Side-chain swaps in a nanobody against prophage maintenance system killer protein

The target is prophage maintenance system killer protein from Pseudomonadota: MIDDELVALIHQTVLADEAGLKGRADMARLDGALSRIANWRQYENLEDIYEIAALYAQAIAKAHAFPDGNKRTALLTMLTYLDLQGISIAADQGLDDLIVSLAAGETDFKQLAETLRRLDKE

The starting nanobody, numbered sequentially along its chain, is: QVKLEESGGGLVQAGGSLRLSCAASGRTFTNDLFGWFRQTPGKERELVAAISGGGEKTHYADSVKGRFTISRDNAKSTVYLQMNSLKPEDTAVYYCAALDVDEFKIYWGPGTQVTVSS

This is the structural model for those sequences.
Amino acid sequence: MIDDELVALIHQTVLADEAGLKGRADMARLDGALSRIANWRQYENLEDIYEIAALYAQAIAKAHAFPDGNKRTALLTMLTYLDLQGISIAADQGLDDLIVSLAAGETDFKQLAETLRRLDKE
Amino acid sequence: QVKLEESGGGLVQAGGSLRLSCAASGRTFTNDLFGWFRQTPGKERELVAAISGGGEKTHYADSVKGRFTISRDNAKSTVYLQMNSLKPEDTAVYYCAALDVDEFKIYWGPGTQVTVSS
């Protein structure tokens, strides 16, 4: 599992490399969003690694825990989770646009998971 | 070509200490997030410790807090993990990882075995 402190550290690294609004993370929002993933795994018996990865992206992109850099942090956290599972997917496969769509509510984590699964098999 | 290489693993008695090193080469890593991960057979890799590019912020898994210390020397492009008060449950292959936030890539070393005997 990737916890809120690691997500915050990823976010800090993202902002060190970009011009954006720096500020304090809302750790309560972040912890709440990540706890929902743990609940899905436990009570909904979620074991699909692509769906879990996409849930990290959805949770972070929609939590608004950071003043800036939420989408990049969501993308990096998702890819980190997949790498921990032995799956490497290149970010230049349009994943940044998918995170934007996810944050806007135009797609959901299941649609993102199907894309991740397809890209891994390619 | 980017390369991470761990060293310093080995066999140690419980209560002992080891220091792992991760040498990074192939580009400048001064802004990258580095982490140490570990894996036992049949389990997923788990985070042990992470350190920011500037070295100012660190994060530790609850199971190692107070016993392990991550640090970095950017002049040598090297990240360290000082492991004190080792327990048999710390036995694992330890992997160094670097997160490239610009390319959205994670680089891994081949890993080094740490074995803690009781």

All structures and binding effects described here come from computation rather than measurement.

If the binder undergoes two CDR3 swaps, phenylalanine 104 to valine and isoleucine 106 to tyrosine, its complex is predicted to form about as readily as before. Val104 keeps the target's Leu75, Leu76 and Ala91 but loses Arg72, while Tyr106 hydrogen-bonds to Thr80 and leaves Asp83. The binder also loses its Leu99 contact with Leu76 and its Trp108 hydrogen bond to Asp83. Gains and losses may cancel, and the starting design remains the parent sequence.

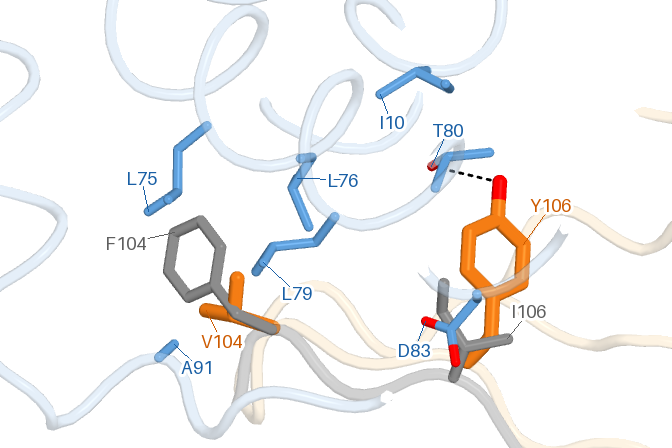
Phenylalanine 104 to valine and isoleucine 106 to tyrosine, with old side chains gray, new ones orange and target residues, including Leu76, Thr80 and Asp83, blue. Only one of the repeated predictions is pictured each time, with dashes for its possible hydrogen bonds; the discussion ignores those that don't recur across predictions.

The predicted effect of alanine 50 to lysine, in CDR2, is that binding gets much weaker. Ala50 only grazes the target's Leu6 and Leu9, and the mutant cannot be placed reliably on the target. A long, charged side chain probably has neither room nor a partner beside these leucines. The swap is dropped.

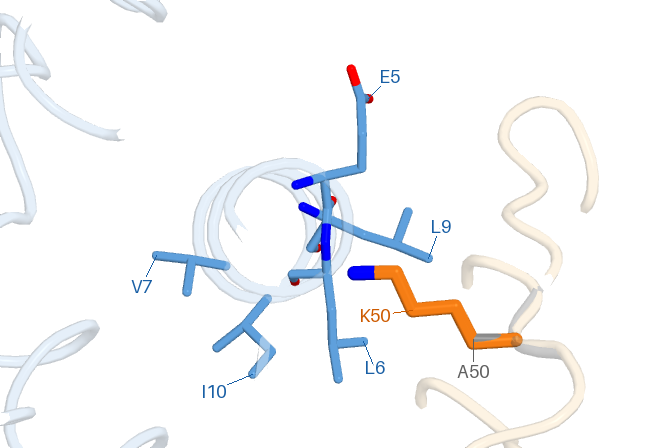
Alanine 50 to lysine, laid onto the parent's pose near target Leu6 and Leu9.

All told, the mutant with glycine 55 to aspartate and lysine 57 to threonine, both in CDR2, is predicted to bind more strongly. Gly55 has no stable contact, and Lys57 simply rests against the target's Gln12. Both new residues hydrogen-bond to Gln12, whose amide suits such polar partners, and Thr57 also packs against Leu9. Either swap could supply the gain, and the pair enters the parent sequence.

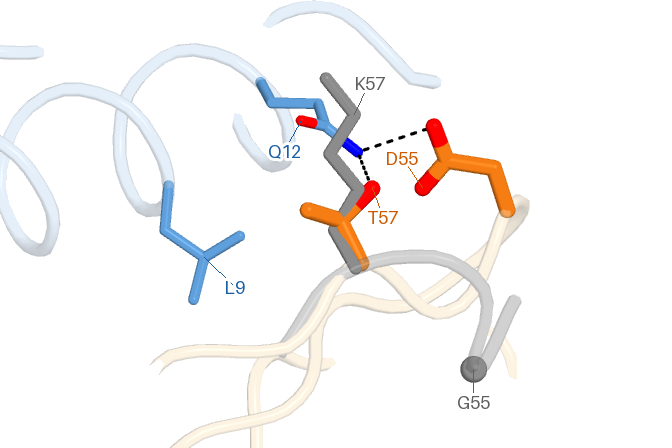
Glycine 55 to aspartate and lysine 57 to threonine, with target Leu9 and Gln12.

Against the parent sequence, leucine 99 to methionine in CDR3 is expected to tie on binding. Met99 preserves the leucine's packing against the target's Ile10 and Leu76 and extends to Thr80. Both side chains are nonpolar, and the extra reach apparently adds little, so Leu99 stays.

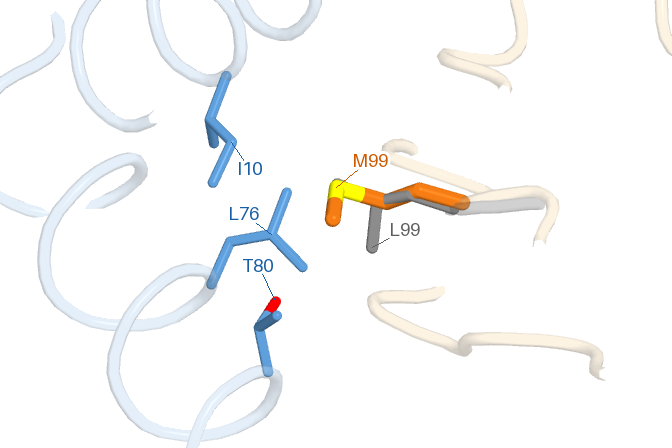
Leucine 99 to methionine, with target Ile10, Leu76 and Thr80.

The predicted change in binding for histidine 59 to tyrosine, in CDR2, is a decrease. His59 hydrogen-bonds to the target's Asp3 and Glu5. Tyr59 packs against both but keeps only the bond to Asp3. Histidine's two ring nitrogens may serve this acidic pair better than a single hydroxyl, and His59 is retained.

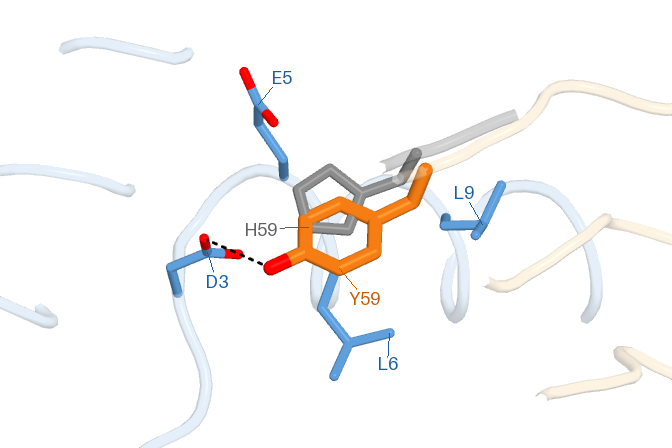
Histidine 59 to tyrosine, with target Asp3 and Glu5.

Serine 52 to alanine in CDR2, when compared with the parent sequence, produces equivalent predicted binding. Either residue lies against the target's Leu9, which suggests that the serine hydroxyl contributes little at this stage. The parent sequence keeps Ser52.

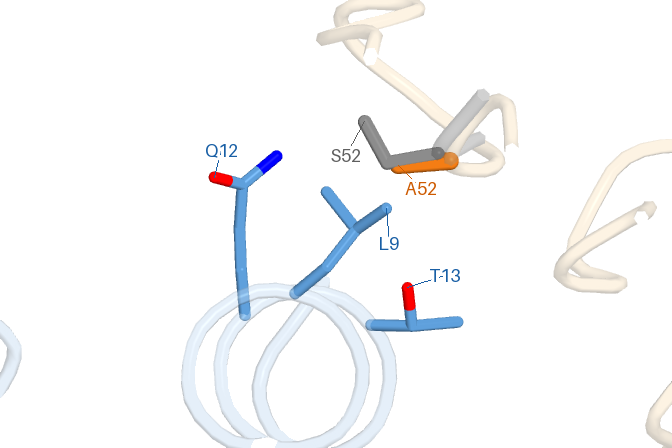
Serine 52 to alanine, with target Leu9, Gln12 and Thr13.

If the binder takes aspartate 32 to threonine in CDR1 and threonine 57 to aspartate in CDR2, the complex is expected to form about as readily. Position 32 just brushes the target's Thr13 in both designs. Asp57 gives up the packing against Leu9 but maintains the hydrogen bond to Gln12, which may be the more useful interaction. Neither swap is kept.

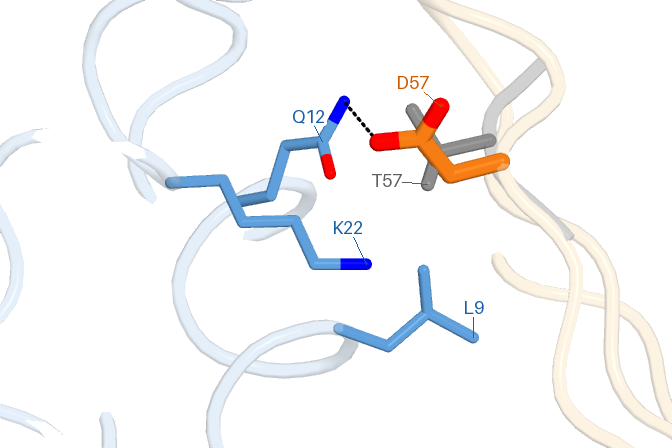
Threonine 57 to aspartate, with target Leu9, Gln12 and Lys22.

The predicted effect of valine 101 to leucine, in CDR3, is that binding gets much weaker. Val101 touches the target's Thr13 and Leu76, whereas Leu101 touches Thr13 and Val14, and the binder's Ser52 loses contact with Leu9. These modest shifts do not account for so large a loss, though the longer side chain may crowd the helical surface. The mutant is discarded.

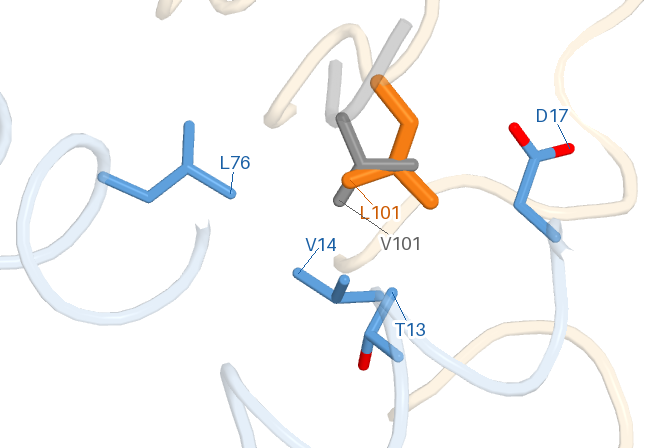
Valine 101 to leucine, with target Thr13, Val14 and Leu76.

All told, the aspartate 32 to alanine mutant is predicted to bind no differently. Like aspartate and threonine, alanine makes only glancing contact with the target's Thr13, so the charge at this peripheral CDR1 position seems unimportant. Asp32 remains.

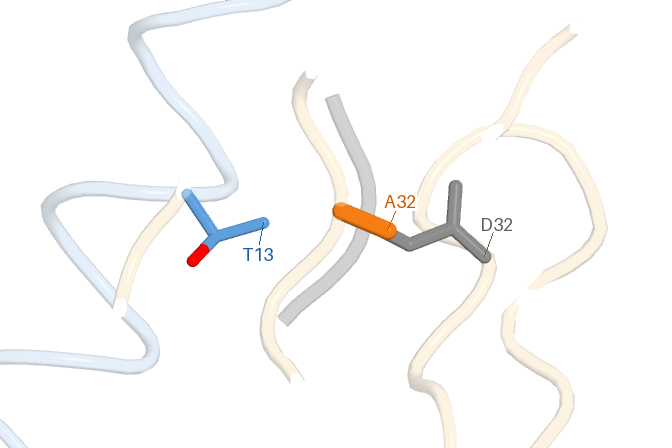
Aspartate 32 to alanine, with target Thr13.

Against the parent sequence, alanine 50 to tryptophan with threonine 57 to isoleucine is predicted to lose on binding by a wide margin. No dependable model of the complex emerges. Isoleucine cannot reproduce the threonine side chain's hydrogen bonding at the target's Gln12, and tryptophan adds considerable bulk near Leu6 and Leu9. Crowding at position 50 would fit the lysine result, but the two swaps are not separated here. Both are dropped.

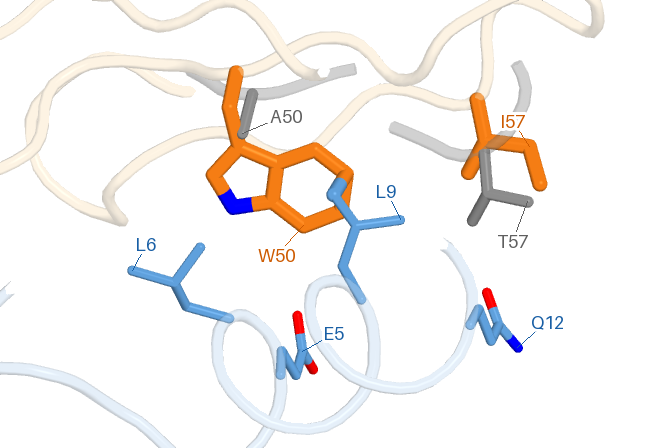
Alanine 50 to tryptophan and threonine 57 to isoleucine, with target Leu6, Leu9 and Gln12.

For leucine 99 to aspartate, the computed change in binding is a large decrease. Leu99 lies against the target's Ile10 and Leu76, while the mutant has no well-defined bound position. Burying a carboxylate among nonpolar side chains is probably costly, which would explain why methionine is tolerated and aspartate is not. The swap is rejected.

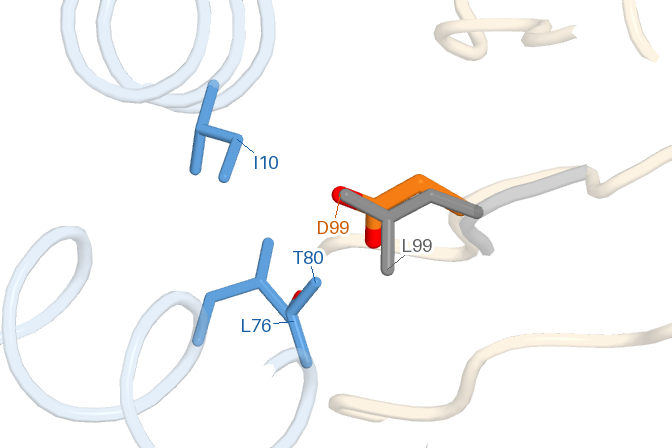
Leucine 99 to aspartate, with target Ile10, Leu76 and Thr80.

Glutamate 56 to glycine in CDR2 with phenylalanine 104 to leucine in CDR3 produces predicted binding equivalent to that of the parent sequence. Position 56 makes no lasting target contact in either form. Leu104 still covers the target's Leu75, Leu76 and Ala91, and losing the contacts of position 104 with Arg72 and binder Ser52 with Leu9 has no evident net cost. Neither swap is carried forward.

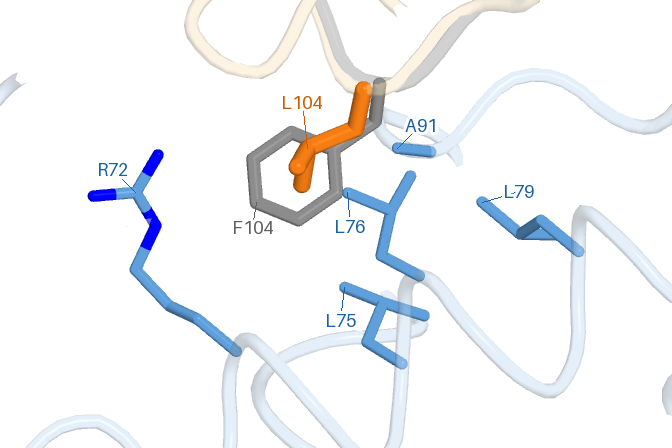
Phenylalanine 104 to leucine, with target Arg72, Leu75, Leu76 and Ala91.

If the binder undergoes phenylalanine 104 to isoleucine alone, the complex is again predicted to form about as readily. Ile104 meets the same target residues, Arg72, Leu75, Leu76 and Ala91, although binder Ser52 slips off Leu9. This patch appears to accept a nonpolar side chain with or without a ring. Phe104 stays.

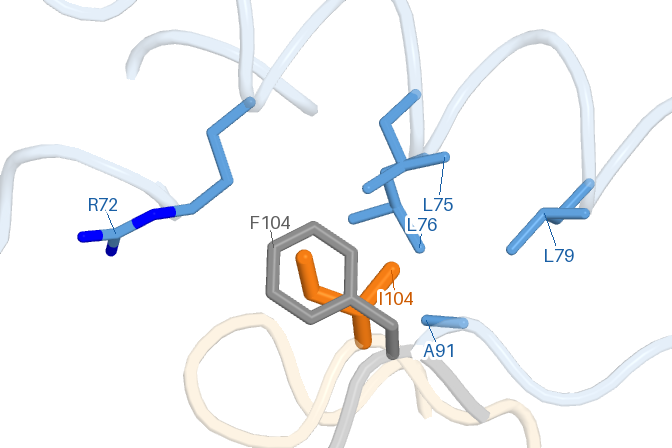
Phenylalanine 104 to isoleucine, with target Arg72, Leu75, Leu76 and Ala91.

The predicted effect of leucine 99 to isoleucine is that binding gets stronger. Ile99 keeps the target's Leu76 and loses Ile10, while the binder's Ile106 gains contact with Leu79. Branching closer to the backbone may let CDR3 settle more favorably, though the contacts alone do not establish this. Ile99 joins Asp55 and Thr57 in the parent sequence.

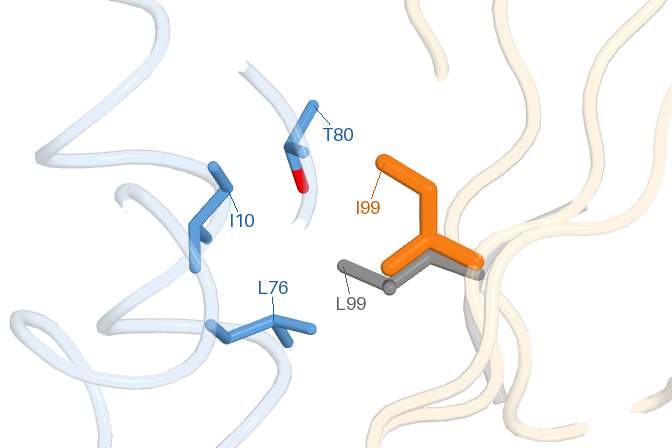
Leucine 99 to isoleucine, with target Ile10, Leu76 and Thr80.

All told, the mutant with leucine 33 to methionine in CDR1 and phenylalanine 104 to leucine is expected to bind more weakly. Met33 adds the target's Leu6 to the leucine's contacts with Leu9, Ile10 and Thr13. Leu104 loses Arg72, which instead hydrogen-bonds to the backbone of binder Val101. The contacts offer no clear cause. The earlier tie involving Leu104 casts suspicion on Met33 without isolating it, and both swaps are set aside.

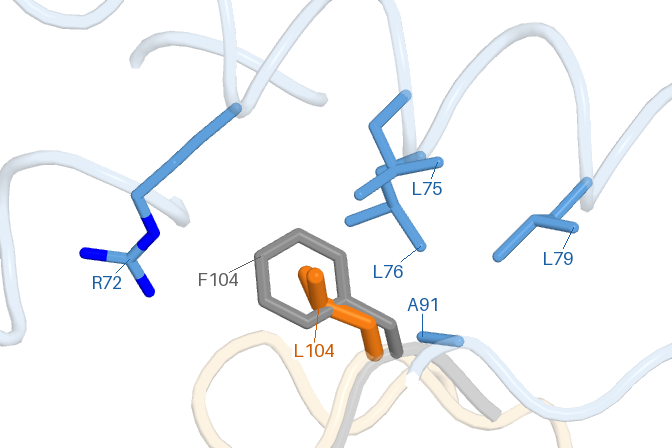
Phenylalanine 104 to leucine in the Met33 mutant, with target Arg72, Leu75, Leu76 and Ala91.

Against the parent sequence, leucine 33 to phenylalanine with phenylalanine 104 to leucine is predicted to lose heavily on binding. Phe33 gains the target's Leu6 but loses Ile10, and Leu104 retains only Leu76 and Ala91. The binder also loses the His59 hydrogen bond to Asp3 and the packing of Val101 against Leu76 and Trp108 against Asp83. This mutant differs from the previous one only at position 33, suggesting that a rigid ring there disturbs the wider interface. It is discarded.

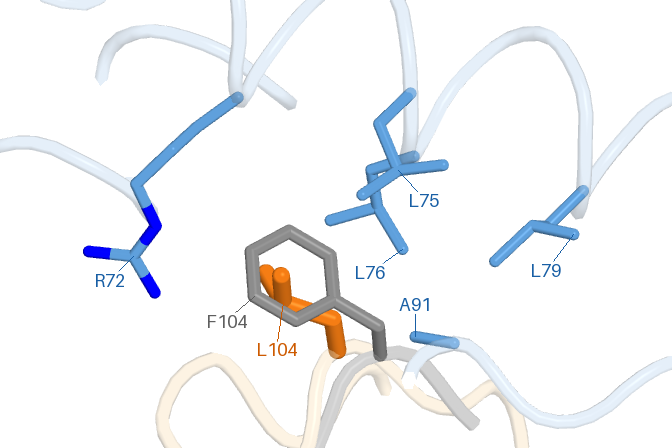
Phenylalanine 104 to leucine in the Phe33 mutant, with target Arg72, Leu75, Leu76 and Ala91.

Serine 52 to tyrosine gives a predicted decrease in binding. In the current parent sequence, Ser52 only skims the target's Leu9, Gln12 and Thr13. Tyr52 presses against Gln12 and Thr13, while binder Ile106 loses Leu79. Since alanine is tolerated, the ring may be too large and shift the binder's seating. Ser52 is kept.

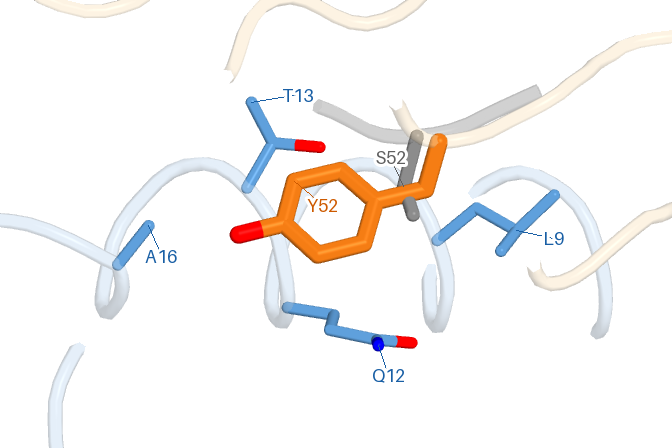
Serine 52 to tyrosine, with target Leu9, Gln12 and Thr13.

Leucine 33 to tyrosine with isoleucine 106 to histidine, when compared with the parent sequence, produces far looser predicted binding. The mutant's placement on the target is uncertain. Polar rings replace aliphatic side chains at both sites, one facing the target's Leu9, Ile10 and Thr13 and the other Leu79, Thr80 and Asp83. Either could be responsible, and neither is adopted.

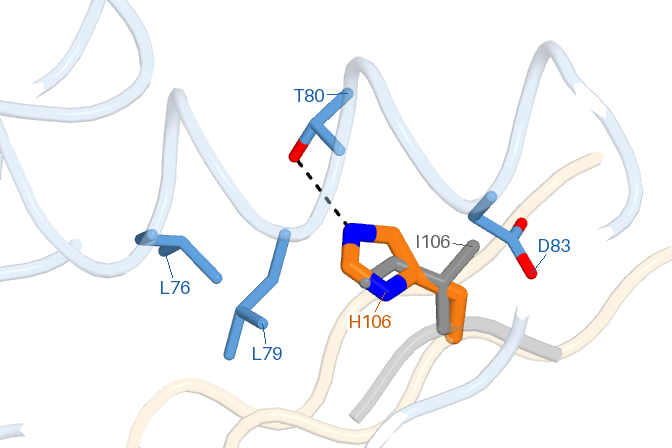
Isoleucine 106 to histidine, with target Leu76, Leu79, Thr80 and Asp83.

If the binder undergoes valine 101 to alanine, its complex is predicted to form more readily. Ala101 retains the target's Thr13 and Val14 and releases Leu76. Because the unfavorable leucine also lacks the Leu76 contact, size is the more plausible explanation: predicted binding improves from leucine to valine to alanine, as expected for a cramped site. The swap is kept.

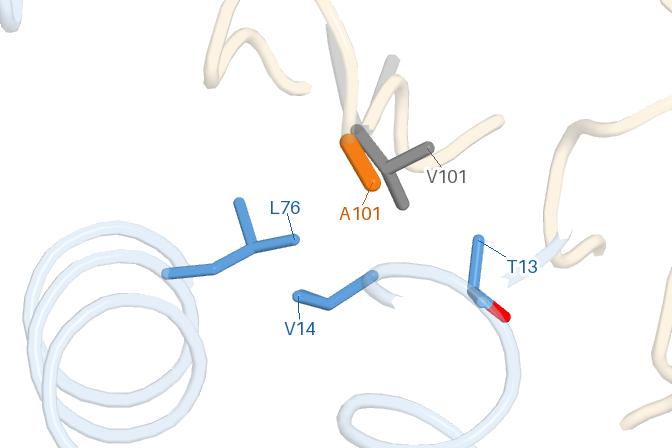
Valine 101 to alanine, with target Thr13, Val14 and Leu76.

This mutant is the best design overall. It carries Asp55, Thr57, Ile99 and Ala101, has a confidently modelled interface, and is predicted to bind far more strongly than the starting nanobody.

Its sequence is: QVKLEESGGGLVQAGGSLRLSCAASGRTFTNDLFGWFRQTPGKERELVAAISGGDETTHYADSVKGRFTISRDNAKSTVYLQMNSLKPEDTAVYYCAAIDADEFKIYWGPGTQVTVSS

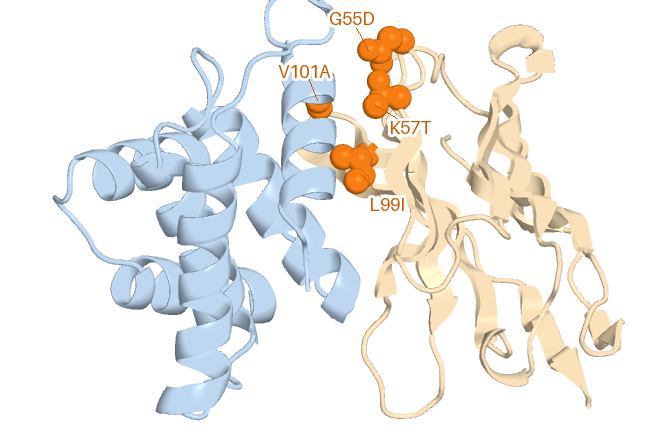
The whole final complex, with the target pale blue, the binder pale orange and side chains that differ from the start as orange spheres.

The predictions favor a binder that covers the target's helical, largely nonpolar surface with well-fitted hydrophobic side chains. Binder position 33 does best with leucine against Leu9, Ile10 and Thr13, and position 99 with isoleucine against Leu76. Position 104 accepts several nonpolar shapes over Leu75, Leu76 and Ala91, while Ile106 covers Leu79, Thr80 and Asp83. The framework, which is not varied, contributes Leu47 against target Leu6, Phe37 and Trp108 against Leu84, a Trp108 hydrogen bond to Asp83 and a Glu44 salt bridge to Arg41.

Around this core, the predictions favor compact polar partners: histidine at binder position 59 for the target's Asp3 and Glu5, and the Asp55 and Thr57 pair near Gln12, which hydrogen-bonds to Asp55 and Ser52 in the final model. Positions 50, 52 and 101 do best small, whereas 32 and 56 appear permissive. The choices to avoid are bulk at the small positions, a ring at 33, a negative charge at 99 and tyrosine at 59. On this target, fit appears to matter more than touching additional residues.